The binder covers a surface formed by an exposed strand near the N-terminus of its target, an adjoining patch of aromatic and aliphatic side chains, and a rim of basic residues. The target is a calcineurin-like phosphoesterase from a viral metagenome, and the binder is a 75-residue minibinder.

Target sequence: MEVAKWTAKYTNRNTEFHLHCLGDIHAGTKHCAEEKIKAKVKEIEKDPFAFWIGMGDYGEFITGNDPRWDIAVISDWVRPDDIAESQREWIVNLFRPIARKGIGLLEGNHEDAMRTHFKGDVQSHLCKDLGLPNLGYSCFVRLCFNRTKTDAQQFKCHFQHGSGSAITEGGKIQRLYRGLTAFDAHIYGMGHVHDVTSRNFPYLGLADNDEIKDLTRAAAITGCWVRTYSQGIRANYAEKKGYSPSRLGSPVFNIRPFYREITVEG

Starting binder sequence: SPRRKRLRLKDQRTLVNLAEDGEPIEMTLYFVDASDWDLENMTPEERRQFDAQLDAVQPDDLTPEEIREEARAAQ

The two are predicted to dock like this:
């Protein structure tokens, strides 16, 4: 588990910051929605209020020895003689325009499998090439928003790649509740499940002036950029299992620090 | 004497963006070494000390040149 502190100095009371969660891209399969993730990267690049965290599973990183290997679904740009290197290079080129806006990169199951089973440390190489902190499997991030000497607002985030299977709506919601109750955080995010599920949780507190105040916590499953069903492409594991179509994309945590407002959309 | 638990700065990076009205937005990332701390098994007192040290994290000894270079690169 790693710790980071992110600080913004700004002037306008109405400023809204946009925290993006980018993961479960699975670059290297033809089922990857490459144009959609590229468009998202351009959106973040153009937005002066955007920052982001990598949620893991950036590449497919599946080799011929994996039961999920299927040469018919490998992207045309993957070099057969260096599957990991070609995918790593593609991911580096994808993120390079927004690297300076990144908090860091979490490690996903695919990156971990490369290190564990094939002694290839893709995660460390990605972090080195992009100049981003290696956040491991989970992290805390403290967000500090400083407008004036007397207006400073802090929020706590917990992010993890995630694990296990949660294909039911109830299971997904339960994981979000656990994330906000198990960790001292205003924002919780988990990937892995390949779904965009977000929830704003009302929270009442007692202010130091003895007034009841509304607080908001936000949590999300951070989505994916790989299709379950792709026209004219051989079925992947998800289609063969009959999974529901995934909604491609990722959530955005919108933070208005002066108002202490957090909302998640996605 | 017992070794004191400390948070240490591992890396720092500053980015300056311009809003549409030309107002600067300065963003700084601090990546900290928390290896002295058992993050899963802290007592309430250890938690308070950890939080106080994390609140006190500030730019390490950047030279005037490094500060100018960070600001220039962000423009």
């Amino acid at each position: 588990m790693e710790v980071a502190k992110w600080t913004a100095k700004y002037t306008n009371r109405n400023t809204e910051f946009h925290l993006h969660c980018l993961g479960d891209i699975h670059a290297g399969t033809k089922h990857c929605a490459e144009e959609k993730i590229k468009a998202k990267v351009k959106e973040i690049e153009k937005d002066p209020f955007a920052f982001w965290i990598g949620m893991g599973d950036y590449g497919e990183f599946i080799t011929g020895n994996d039961p999920r290997w299927d040469i018919a679904v490998i992207s045309d740009w993957v070099r057969p003689d260096d599957i990991a290197e070609s995918q790593r290079e593609w991911i580096v080129n994808l993120f390079r325009p927004i690297a300076r806006k990144g908090i860091g990169l979490l490690e996903g199951n695919h990156e971990d499998a490369m290190r564990t089973h094939f002694k290839g440390d893709v995660q460390s190489h990605l972090c080195k090439d992009l100049g981003l902190p290696n956040l491991g499997y989970s992290c805390f991030v403290r967000l500090c928003f400083n407008r004036t000497k007397t207006d400073a607002q802090q929020f706590k985030c917990h992010f993890q790649h995630g694990s296990g299977s949660a294909i039911t709506e109830g299971g997904k919601i339960q994981r979000l509740y656990r994330g906000l109750t198990a960790f001292d955080a205003h924002i919780y995010g988990m990937g892995h499940v390949h779904d965009v599920t977000s929830r704003n949780f009302p929270y009442l507190g007692l202010a130091d002036n003895d007034e009841i105040k509304d607080l908001t916590r936000a949590a999300a499953i951070t989505g994916c950029w790989v299709r379950t069903y792709s026209q004219g492409i051989r079925a992947n594991y998800a289609e063969k299992k009959g999974y529901s179509p995934s909604r491609l994309g990722s959530p955005v945590f919108n933070i208005r620090p002066f108002y202490r407002e957090i909302t998640v959309e996605g | 004497s017992p070794r004191r638990k400390r948070l240490r700065l591992k890396d720092q990076r500053t980015l300056v963006n311009l809003a549409e009205d030309g107002e600067p937005i300065e963003m700084t990332l601090y990546f900290v070494d928390a290896s002295d701390w058992d993050l899963e098994n802290m007592t309430p007192e250890e938690r308070r000390q950890f939080d106080a040290q994390l609140d006190a994290v500030q730019p390490d000894d950047l030279t005037p040149e490094e500060i100018r270079e960070e600001a220039r690169a962000a423009q």

The binder's second strand pairs with the exposed target strand: binder E26, T28, Y30 and V32 form backbone hydrogen bonds with target K9, T7, K5 and V3, respectively. The binder's first strand lies across target P48, R100 and K101, while its helices reach target R142 and R100. All structures and outcomes described here are computed predictions, not measurements. Each step mutates the running best, which at first is the starting binder.

## Step 1: L29→F

In the L29→F variant, the binder's predicted hold on the target is much stronger. Position 29 lies in the middle of the binder's second strand, where leucine touches target W6, I103 and P133. Phenylalanine keeps W6 and I103, gives up P133, and reaches target F51, K101 and G102.

The broad ring probably fills this largely hydrophobic site better than leucine does. The gain comes even though binder R13 loses a hydrogen bond to the backbone of target G131 and binder I25 loses contact with target P48. L29→F is carried forward.

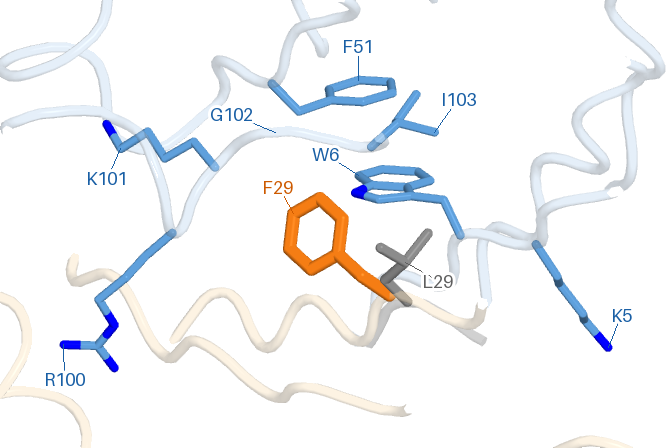
Binder L29→F, with the old side chain in gray, the new one in orange, and target residues including W6, F51, K101 and I103 in blue. Each close-up shows one of several predicted models, with close polar atoms joined by dashes; the description keeps to bonds found in a majority of the models.

## Step 2: L15→W

All told, the L15→W variant is predicted to bind the target more weakly. On the binder's first strand, L15 rests against target R100 and K101, whose long side chains offer nonpolar surface below their charged tips. Tryptophan meets the same residues and finds no new partner.

Elsewhere, binder D51 gains a salt bridge to target K156, and binder Y30 loses contact with target T7. The indole may be too bulky to sit comfortably here, although the contacts do not establish that. L15 stays.

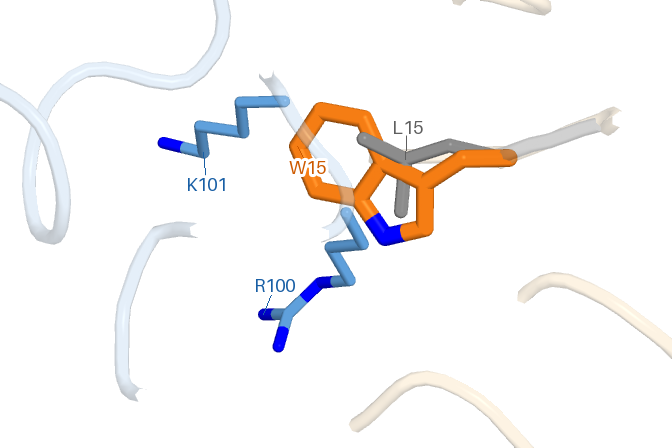
Binder L15→W beside target R100 and K101.

## Step 3: L18→V

For L18→V, the model gives essentially unaltered binding. This first-strand residue only grazes target P48, as either leucine or valine, so shortening it changes little at the interface. Binder I25 regains its contact with P48 without evident benefit, and the running best keeps L18.

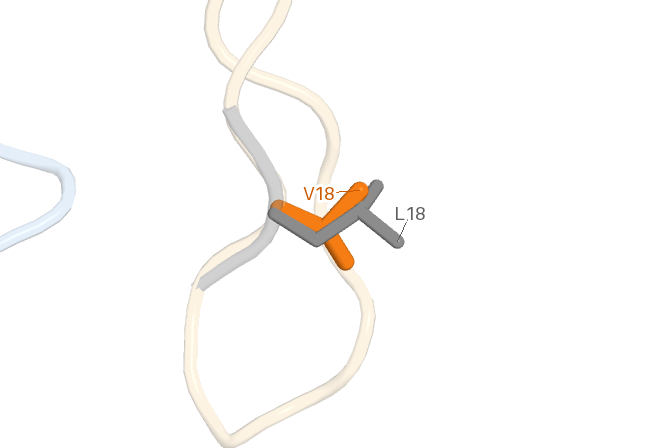
Binder L18→V, with no target residue near enough to be drawn.

## Step 4: E23→R and V32→L

Together, E23→R and V32→L are a predicted improvement on the running best. Both lie on the binder's second strand. E23 forms a hydrogen bond to target T11, which the arginine merely brushes. At position 32, leucine preserves both the backbone pairing and the side-chain contact that valine makes with target V3.

Binder I25 again picks up target P48, while binder D55 loses a backbone hydrogen bond with target K5. The longer leucine may fit against V3 more snugly, but the contacts offer no clear explanation, and neither mutation is tested alone. Both are carried forward.

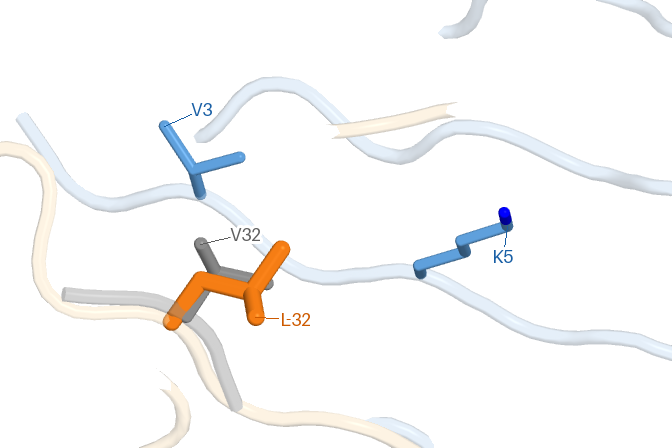
Binder V32→L beside target V3 and K5.

## Step 5: R47→S

With R47→S, the computed affinity stays about where it was. Position 47 is on the binder's first helix, and neither residue makes a lasting contact with the target. That probably explains why exchanging a long, charged side chain for a small, neutral one matters so little. R47 is retained.

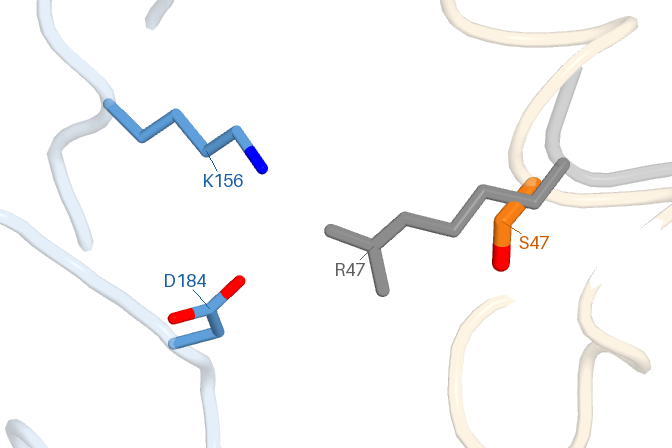
Binder R47→S, shown with target K156 and D184.

## Step 6: Y30→F

The predicted consequence of Y30→F for complex formation is a gain. Both residues pair with the backbone of target K5 from the binder's second strand, and both lay their rings against target K5 and T7. Elsewhere, binder R13 loses a hydrogen bond to the backbone of target R100.

These contacts do not account for the gain. One possibility is that the tyrosine hydroxyl is partly shielded from water without a good partner, a cost that phenylalanine would avoid. Y30→F joins the running best.

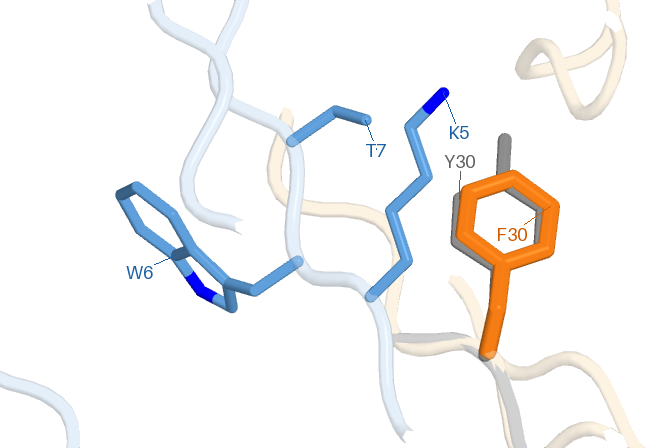
Binder Y30→F alongside target K5, W6 and T7.

## Step 7: F31→Y

In the F31→Y variant, the binder's modelled hold on the target is essentially unchanged. F31, on the second strand, sits against target E2, P133 and L135. Tyrosine keeps these contacts and adds hydrogen bonds to target E2 and the backbone of target N134.

Polar groups must give up bonds to water before they bond to each other, and here the exchange may be roughly even. F31 stays.

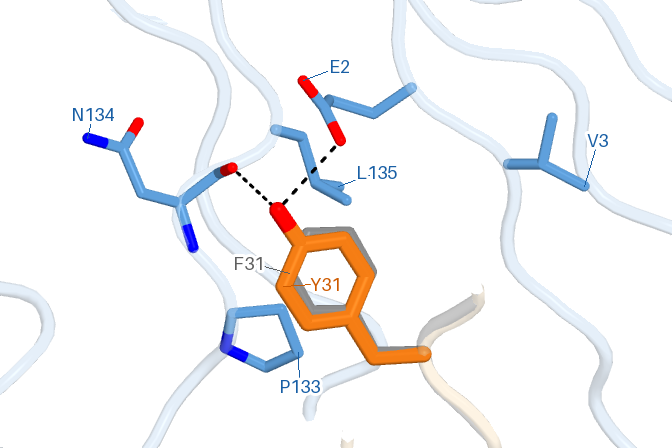
Binder F31→Y among target E2, P133, N134 and L135.

## Step 8: L15→Q

Overall, the L15→Q variant is expected to bind much as the running best does. Glutamine still lies against target R100 and adds a hydrogen bond to it, but lacks leucine's contact with target K101. The polar interaction may offset the lost packing, suggesting that this first-strand position need not be hydrophobic. The mutation is not kept.

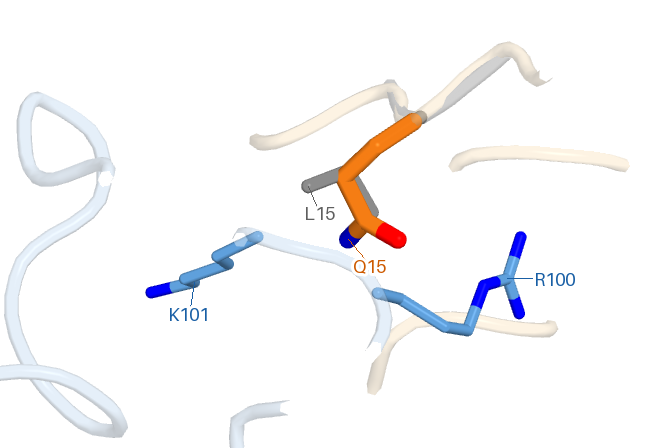
Binder L15→Q next to target R100 and K101.

## Step 9: L15→T and F31→Y

For L15→T with F31→Y, the model returns about the same binding. Like glutamine, threonine touches target R100 and forms a hydrogen bond to it, while letting go of target K101. Tyrosine again adds hydrogen bonds to target E2 and the N134 backbone.

Contacts around target R100 also rearrange. Binder N17 gains a hydrogen bond to it and binder A74 settles against it, while the salt bridge from binder E70 and the backbone hydrogen bond from binder A73 disappear. The gains and losses appear to balance, and neither mutation is adopted.

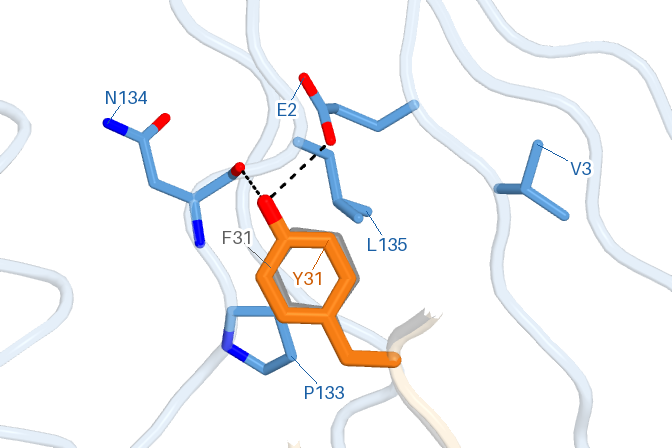
Binder F31→Y with target E2, V3, P133, N134 and L135.

## Step 10: L15→T and N17→L

Pairing L15→T with N17→L brings no appreciable predicted change from the running best. On the first strand, threonine touches only target R100, this time without a hydrogen bond. Leucine at position 17 cannot reproduce asparagine's hydrogen bond to the backbone of target P48, but it stays against the proline and reaches target K101, which position 15 has released.

Binder K10 gains a salt bridge to target E2, and binder L39 meets target F140, while binder E70 and A73 lose their links to target R100. This looks like another even trade, and the running best stands.

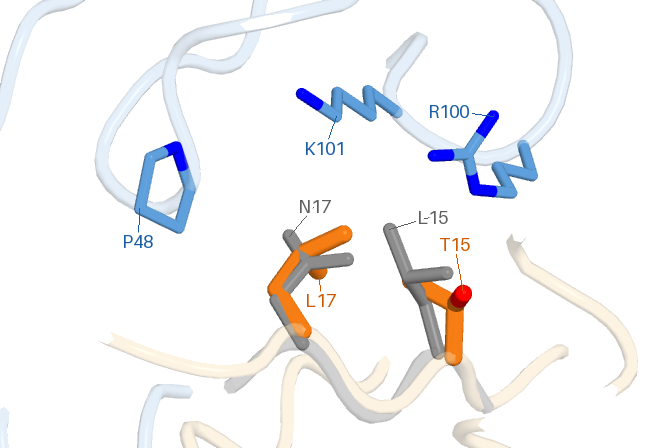
Binder N17→L and L15→T near target P48, R100 and K101.

## Step 11: N17→L

With N17→L alone, the predicted affinity remains about level. Leucine again keeps the contact with target P48 and forfeits the hydrogen bond. Binder R13 regains its bond to the backbone of target R100, and binder E40 meets target F183. Meanwhile, binder M27 parts from target F17, and binder E70 and A73 lose their bonds to R100.

The asparagine's hydrogen bond thus seems replaceable, though a nonpolar side chain offers no advantage. N17 stays.

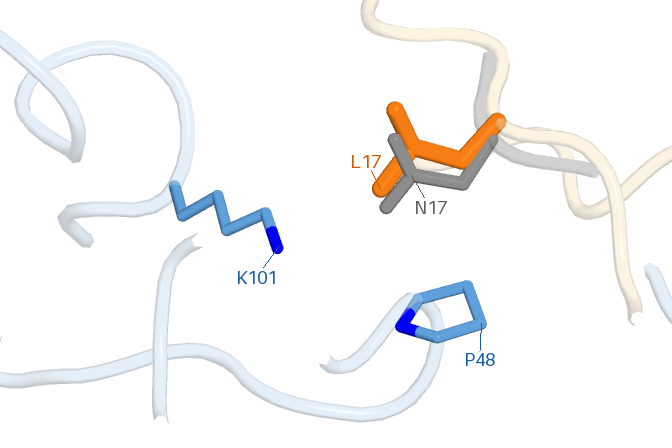
Binder N17→L beside target P48 and K101.

## Step 12: M27→F

M27→F makes little difference to predicted complex formation. From the second strand, methionine contacts the aromatic target residues W6, F17 and F49. Phenylalanine keeps these and adds target A8, while binder L39 gains target F140.

The flexible methionine may already fit this patch well, leaving little for a ring to add. The running best keeps M27.

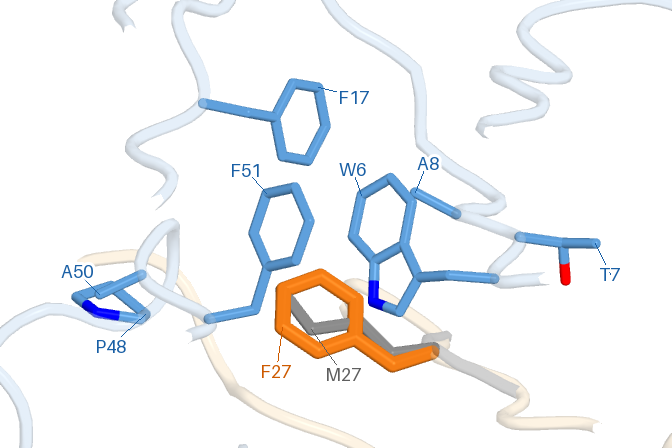
Binder M27→F among target residues including W6, A8, F17 and F51.

## Step 13: L15→W and T28→S

In the variant with L15→W and T28→S, the binder's predicted hold on the target is weaker. Tryptophan contacts target R100 and K101 as leucine does, and serine maintains threonine's backbone pairing with target T7. Binder R13 gains a bond to the backbone of target R100, while binder E70 and A73 lose their bonds to that residue.

Those losses also occur in neutral variants, so they are unlikely to be the whole cause. Tryptophan is the likelier source, given step 2, although serine's lower preference for strands could contribute. Both mutations are dropped.

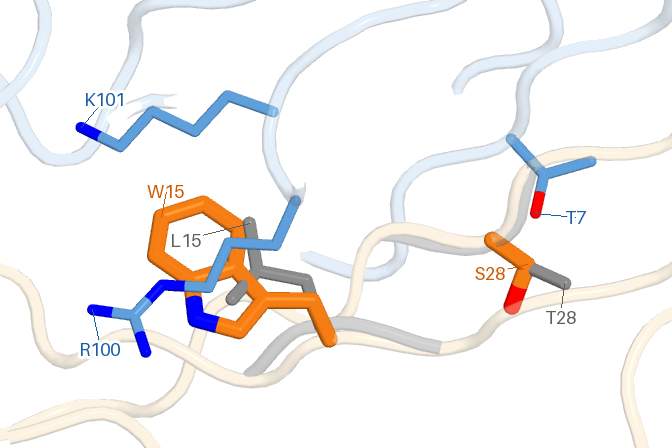
Binder T28→S and L15→W with target T7, R100 and K101.

## Step 14: L18→I

All told, the L18→I variant is predicted to bind about as well as the running best. Isoleucine, like leucine and valine, makes only glancing contact with target P48, so the branching of this side chain seems to matter little. L18 stays.

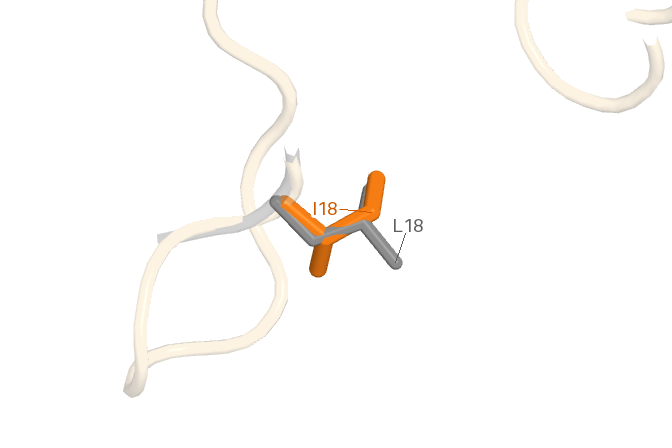
Binder L18→I, with no target residue close enough to appear.

## The resulting design

The best design overall carries E23→R, L29→F, Y30→F and V32→L. It is predicted to bind far better than the starting binder, and its interface is modelled with confidence.

Final binder sequence: SPRRKRLRLKDQRTLVNLAEDGRPIEMTFFFLDASDWDLENMTPEERRQFDAQLDAVQPDDLTPEEIREEARAAQ

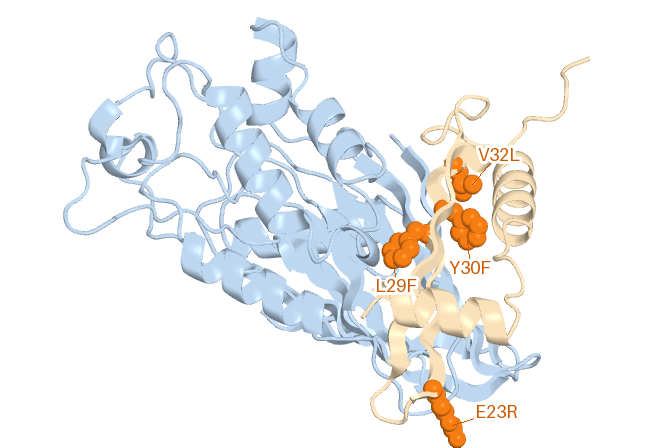
The whole final complex, with the target in pale blue, the binder in pale orange, and the side chains that differ from the start as orange spheres.

## What this target wants from a binder

The predictions favor a binder strand that pairs with target V3, K5, T7 and K9 and presents hydrophobic side chains to the neighboring surface. The clearest preference is for phenylalanine at binder position 29, against target W6, K101, G102 and I103. Phenylalanine is also favored over tyrosine at binder position 30, beside target K5 and T7. Binder L32, against target V3, is supported only in combination with binder R23.

Along the same binder strand, position 27 accepts methionine or phenylalanine, and position 31 accepts phenylalanine or tyrosine. Around it, binder D51 and D55 form salt bridges with target R142, though neither is varied here. Binder positions 17, 18 and 47 tolerate the substitutions tried.

At binder position 15, the predictions favor a small or medium side chain, whether leucine, glutamine or threonine, and argue against tryptophan. They also give little reason to pursue extra hydrogen bonds at positions 15 and 31, or to rework side chains that scarcely reach the target.